The starting design is a nanobody modelled against the RNase A domain of a bacterial CdiA-CT protein from Enterobacterales.

Target: MKIWGHAIRGHVGKINAQLLARFEADPKIRASSTFTDMKTADWAIGNGVAANQDKISAFMAGSDTRIILNYESSTNIGRVIYKGQTKSIDSNKVVIVIDKDPLMPNGYRIQTAYPR

Starting nanobody: EVQLQESGGGLVQAGGSLRLSCAASGSGFRIIRMGWYRQAPGKQREVVAVIDNTGTAGYVDSVKGRFTISRDNAKNTVYLQMNSLKPEDTAVYYCNVLIVKRGLNQEWGKGTLVTVSS

This is the structural model for those sequences.
Amino acid sequence: MKIWGHAIRGHVGKINAQLLARFEADPKIRASSTFTDMKTADWAIGNGVAANQDKISAFMAGSDTRIILNYESSTNIGRVIYKGQTKSIDSNKVVIVIDKDPLMPNGYRIQTAYPR
Amino acid sequence: EVQLQESGGGLVQAGGSLRLSCAASGSGFRIIRMGWYRQAPGKQREVVAVIDNTGTAGYVDSVKGRFTISRDNAKNTVYLQMNSLKPEDTAVYYCNVLIVKRGLNQEWGKGTLVTVSS
Repeated sequence: MKIWGHAIRGHVGKINAQLLARFEADPKIRASSTFTDMKTADWAIGNGVAANQDKISAFMAGSDTRIILNYESSTNIGRVIYKGQTKSIDSNKVVIVIDKDPLMPNGYRIQTAYPR
Repeated sequence: EVQLQESGGGLVQAGGSLRLSCAASGSGFRIIRMGWYRQAPGKQREVVAVIDNTGTAGYVDSVKGRFTISRDNAKNTVYLQMNSLKPEDTAVYYCNVLIVKRGLNQEWGKGTLVTVSS
């Protein structure tokens, strides 16, 4: 819930002008997205982790240091603007990037998460 | 279920050494990380050292160079060698394991007291 708030802050509660500004700040990105708000982000990430417990367990037992998880919510959780577009699209899809972090209680951290 | 048996705590003078042991027993799980946390009076529990199933260790900065974690996979036992002990190391030390059973779970020992006198 709150332990990933700092890692995802750049993808929460942004208005379209802020999303469009990211393309100017970093011309290499292909999409700019935001969760609706932090409550929605916390809910979506929490459900995404819960839905992917088997993959996380296998990841933790293996040798890879990063896993990228996908979660599809039953409701929209944010918005995405693709490069070259000015209108946002509602999204119910979440990307969750997890890195191993041996000193964390569960041995991993949410590195970042965002709608796709 | 997993059961954790800790030993090795006690009273020691500053500059001294202690070795903590924690043996894990039981069936129906796979241990992927073992380690030690500690809790001093009035403070939150903090990680001290961990070792994963490949033998890779991690330490909190305050104990690096003084503490060494090791693991005997045949005995499912983790050890914490604590050298150059300081009064600030005084705490209850808890064995912790990260296991896979029907998901990823942590299990905790009952704790063993380490007191470092000046």

Numbering runs sequentially along each chain, not by an antibody scheme. The binder's R33, in CDR1, hydrogen-bonds to the backbone of a target loop at P102, M104 and P105. Binder V47, V50, L98 and Q106 line the same loop, while I32 and L104 reach a target helix at M60. Every structure and outcome here is computed, and none comes from an assay.

## Round 1: positions 52 and 53

CDR2 takes two changes: D to L at position 52 and N to W at position 53. D52 has no steady contact, and N53 grazes target A61. With both in place, the binder is predicted to outperform the start, and it becomes the working design. L52 packs against target P102, while W53 brushes M60, A61 and G62. Added nonpolar contact probably helps, though this round cannot divide the credit.

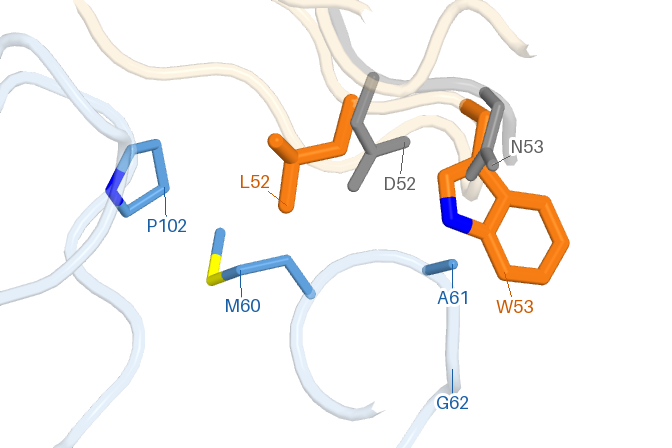
D to L at 52 and N to W at 53, with old side chains gray, new ones orange, and target M60, A61, G62 and P102 blue. Throughout, dashed lines are the polar contacts of just the one model drawn; some don't hold up in repeat predictions, and the text doesn't count them.

## Round 2: position 33

R to Y at position 33 replaces the arginine bonded to the target loop's backbone. The binder is predicted to hold on about as tightly as the working design, which stays. However, it docks differently, with Y33 against target Q18 and A21. Similar outcomes can hide different interfaces.

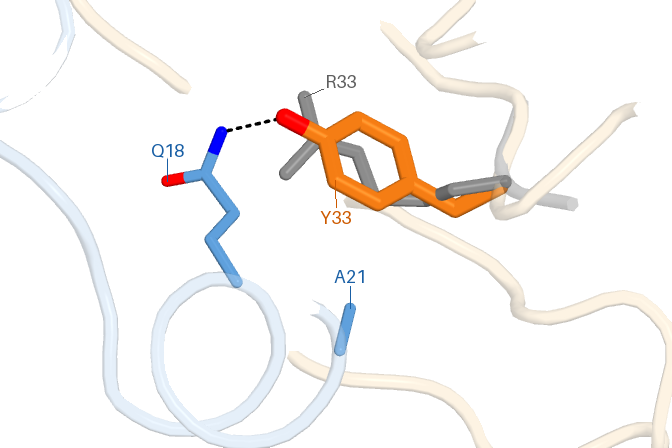
R to Y at 33 near target Q18 and A21, with the old binder laid onto the new pose.

## Round 3: position 32

I to V at position 32 shortens a side chain resting on target M60 and A61. Predicted binding improves, and the change is carried forward. V32 keeps both contacts, while binder R33 gains packing on target P102, L52 reaches K100, and W53 hydrogen-bonds to the M60 backbone. The smaller residue may let its neighbors settle closer.

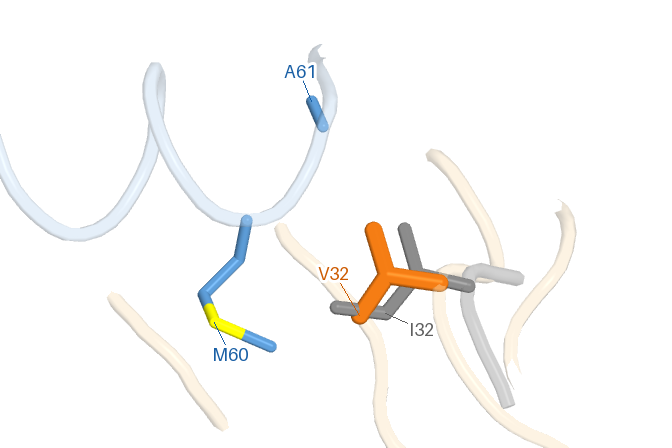
I to V at 32, beside target M60 and A61.

## Round 4: position 50

V to L at position 50 enlarges a residue touching target P102 and L103. The change is neutral for predicted binding and is not kept. L50 has the same partners, but binder V47 loses target L103, so the extra bulk seems to offer no net gain.

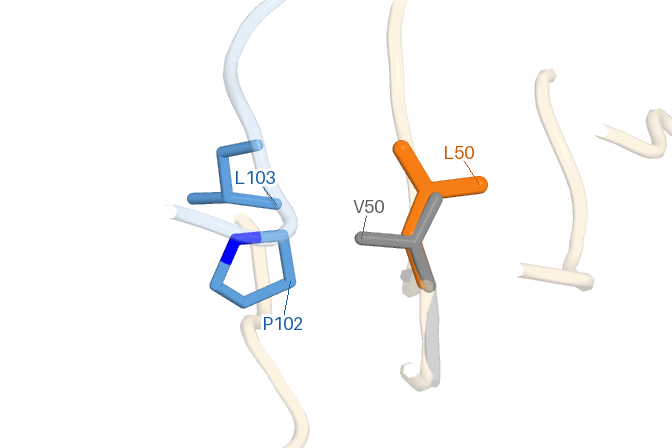
V to L at 50, beside target P102 and L103.

## Round 5: positions 53 and 101

W to N at position 53 comes with K to S at position 101. W53 hydrogen-bonds to the backbone of target M60 and A61 and packs on A61 and G62; K101 has no steady partner. This binder is predicted to match the working design, which stays. N53 keeps both bonds, S101 remains unengaged, and binder T54 picks up target S63. The large ring appears dispensable here.

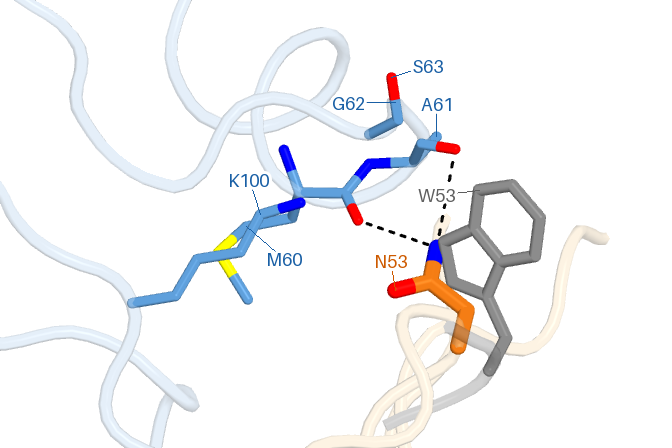
W to N at 53, near target M60, A61, G62 and S63.

## Round 6: positions 52 and 53

L to W at position 52 accompanies W to N at position 53. L52 rests on target K100 and P102, and W53 bonds to the helix end. The modelled grip is far looser than the working design's, so both are dropped. W52 touches target M60, P102 and G107, but N53 only grazes A61, and binder R30 loses its bond to A61. Since N53 was tolerated in round 5, crowding by W52 is the likelier cause.

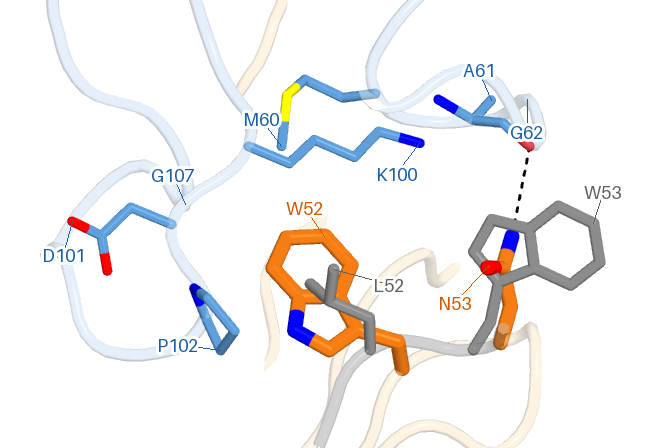
L to W at 52 and W to N at 53, near target M60, A61, K100 and P102.

## Round 7: positions 33 and 106

R to F at position 33 is paired with Q to W at position 106. Both original residues hydrogen-bond to the target loop's backbone, sharing P105. Predicted binding falls sharply, and the pair is discarded. No reliable pose emerges, so there are no new contacts to interpret, although phenylalanine cannot supply arginine's side-chain hydrogen bonds.

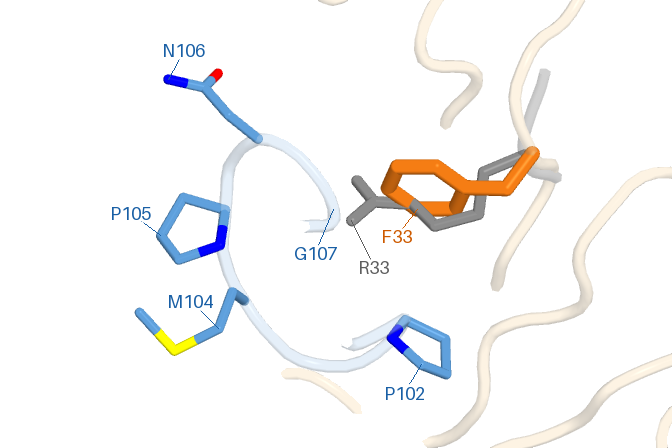
R to F at 33 near target P102, M104 and P105, with the variant laid onto the earlier pose.

## Round 8: position 102

R to G at position 102 removes a CDR3 side chain with no steady contact. The change is computed to be neutral and is left out. G102 merely skims target S57, suggesting that this position contributes little.

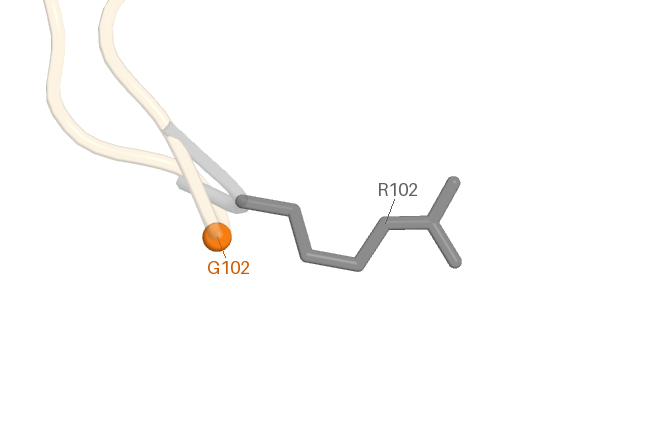
R to G at 102, with no target residue close enough to draw.

## Round 9: position 59

Y to W at position 59 alters a residue that just brushes target L103. The binder is predicted to equal the working design, and Y59 stays. W59 touches L103 just as lightly, probably lying too far out for a larger ring to matter.

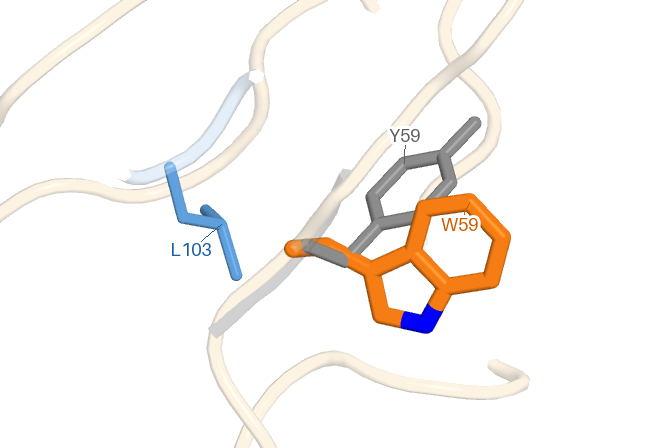
Y to W at 59, near target L103.

## Round 10: position 98

L to T at position 98 changes a CDR3 residue packed against target N106. The predicted hold is looser than the working design's, so leucine stays. T98 still touches N106, but binder R33 loses its packing on target P102. A smaller, more polar residue may fill this space less well.

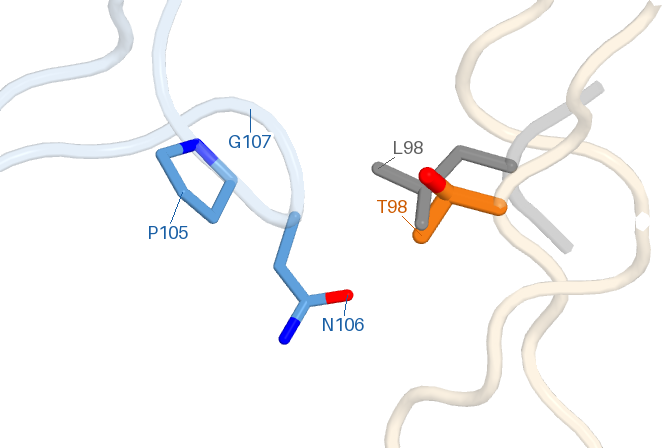
L to T at 98, beside target P105, N106 and G107.

## Round 11: position 33

R to S at position 33 cuts back the side chain that bonds to three target loop residues. Predicted binding is greatly reduced, and the change is rejected. The binder adopts another pose, with S33 scarcely reaching target A21. Serine is presumably too short to span the loop.

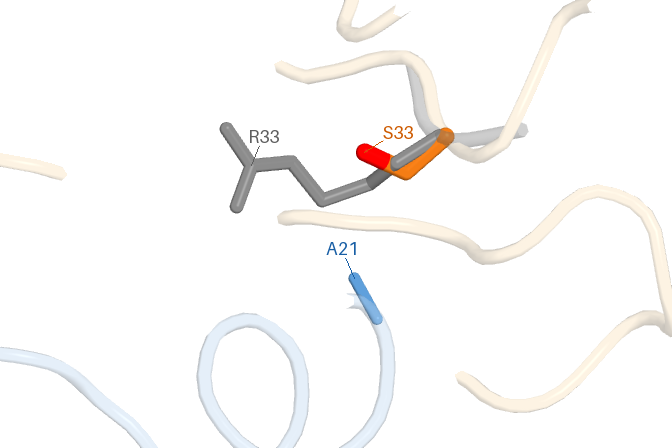
R to S at 33 near target A21, with the old binder laid onto the new pose.

## Round 12: position 98

L to R at position 98 puts a charge where leucine meets target N106. The change badly hurts predicted binding and is dropped. R98 hydrogen-bonds to target N106 and the P105 backbone, but binder Q106 loses its own bond to P105, and R33 shifts its packing from P102 to P105. The new bonds may not repay the cost of burying a charge and disturbing neighbors.

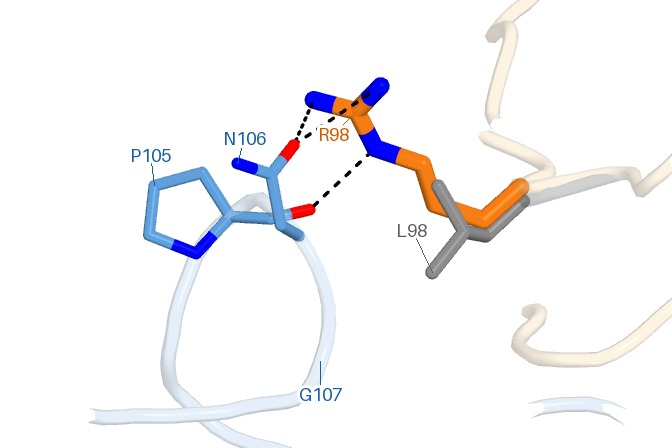
L to R at 98, beside target P105, N106 and G107.

## Round 13: position 98

L to I at position 98 reshapes the side chain on target N106. The binder is predicted to match the working design, which is retained. I98 keeps that contact, though binder R33 loses its bond to target P105. Taken with threonine and arginine, this suggests a preference for a nonpolar residue of leucine's size.

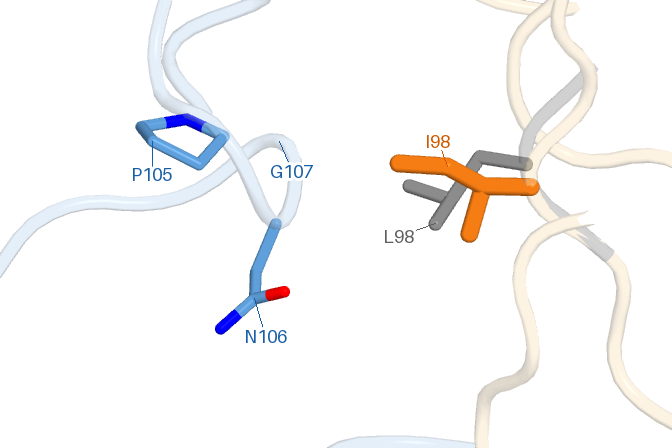
L to I at 98, beside target P105, N106 and G107.

## Round 14: position 33

R to M at position 33 swaps the loop-bonding arginine for a long, uncharged residue. The binder is expected to hold far more loosely than the working design, so arginine stays. The pose changes, placing M33 on target Q18 and A21. Length without hydrogen-bond donors apparently cannot anchor the loop.

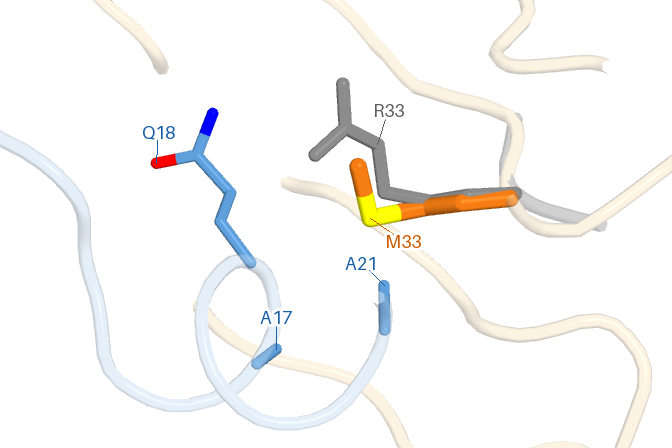
R to M at 33 near target Q18 and A21, with the old binder laid onto the new pose.

## Round 15: positions 53 and 104

W to Y at position 53 joins L to M at position 104. W53 bonds to target M60 and A61, and L104 packs on M60 and Y108. Predicted binding is reduced, and neither change is kept. The methionine retains leucine's partners and adds target N106, whereas Y53 only grazes A61. The lost hydrogen bonds are a plausible cause, but neither change is tested alone.

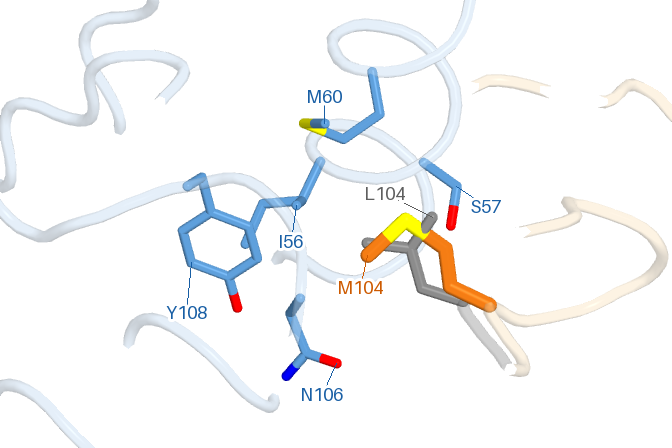
L to M at 104, near target M60, N106 and Y108.

## Round 16: position 106

Q to W at position 106, now alone, replaces a residue bonded to the target's P105 backbone. The change hurts predicted binding and is set aside. W106 keeps the bond and packs on target P105 and N106, while binder R30 loses its packing on A61. These contacts do not clearly explain the decline.

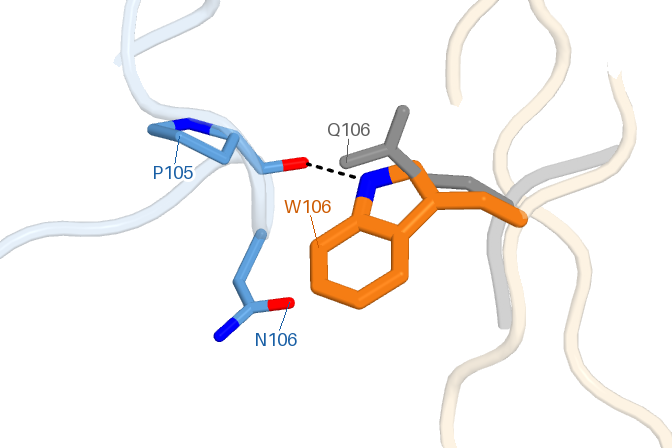
Q to W at 106, beside target P105 and N106.

## Round 17: positions 52 and 56

L to D at position 52 comes with T to Y at position 56. L52 packs on target K100 and P102, which T56 only skims. The binder is predicted to fall far short of the working design, and both are discarded. Y56 packs on P102, but D52 finds no steady partner, and binder W53 loses its bond to target M60. Losing leucine's packing probably matters, as round 1 also suggests, though Y56 may share the blame.

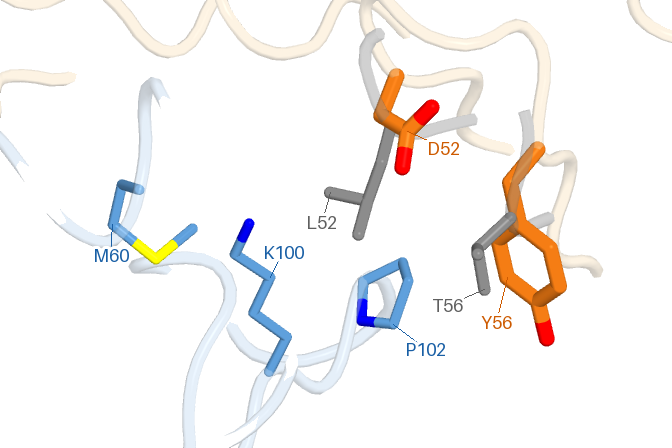
L to D at 52 and T to Y at 56, near target M60, K100 and P102.

## Round 18: position 53

W to P at position 53 replaces the residue bonded to target M60 and A61. The modelled hold is looser than the working design's, so tryptophan stays. P53 makes no steady contact, and binder L52 loses target K100. Proline cannot donate a hydrogen bond and may also distort CDR2.

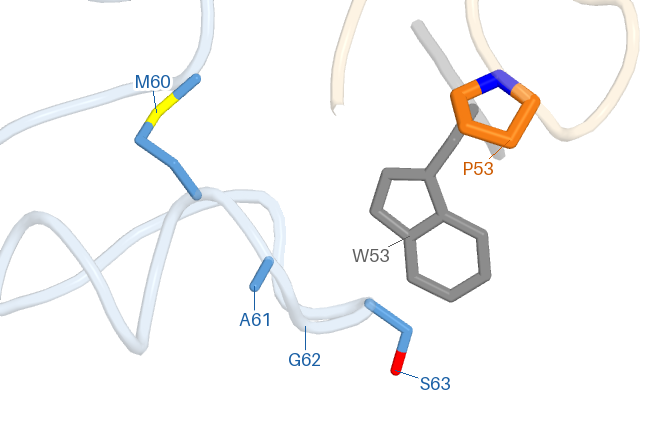
W to P at 53, near target M60, A61, G62 and S63.

## What this target wants

The best design comes from round 3 and carries V32, L52 and W53. It is predicted to bind far better than the start, with moderate confidence in the modelled interface.

Final nanobody: EVQLQESGGGLVQAGGSLRLSCAASGSGFRIVRMGWYRQAPGKQREVVAVILWTGTAGYVDSVKGRFTISRDNAKNTVYLQMNSLKPEDTAVYYCNVLIVKRGLNQEWGKGTLVTVSS

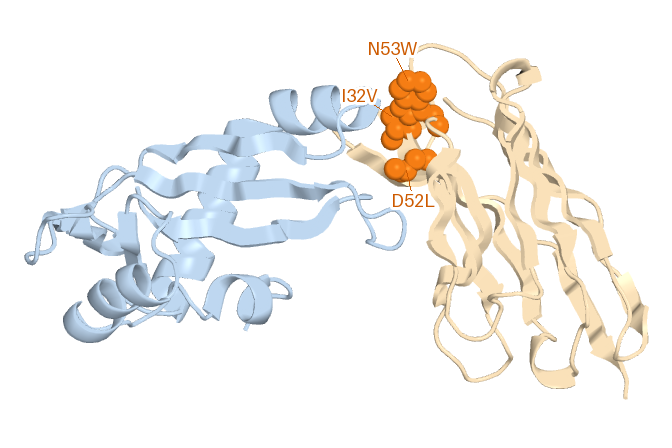
The final complex, with the target pale blue, the binder pale orange, and side chains that differ from the start as orange spheres.

The predictions favor a binder that grips both the target's P102 to N106 loop and its helix end at M60 and A61. On the loop, they favor arginine at binder position 33 for its backbone bonds, since no replacement preserves the pose. Around it they favor moderate nonpolar side chains (valine or leucine at 50, leucine at 52, leucine or isoleucine at 98) and glutamine over tryptophan at 106.

At the helix, they favor valine at binder position 32 and a residue at 53 that hydrogen-bonds to the target backbone, as tryptophan does and asparagine can. They argue against proline at 53, threonine or arginine at 98 and, from paired changes only, tryptophan or aspartate at 52. Extra contacts alone do not ensure better predicted binding, especially when they disturb existing ones.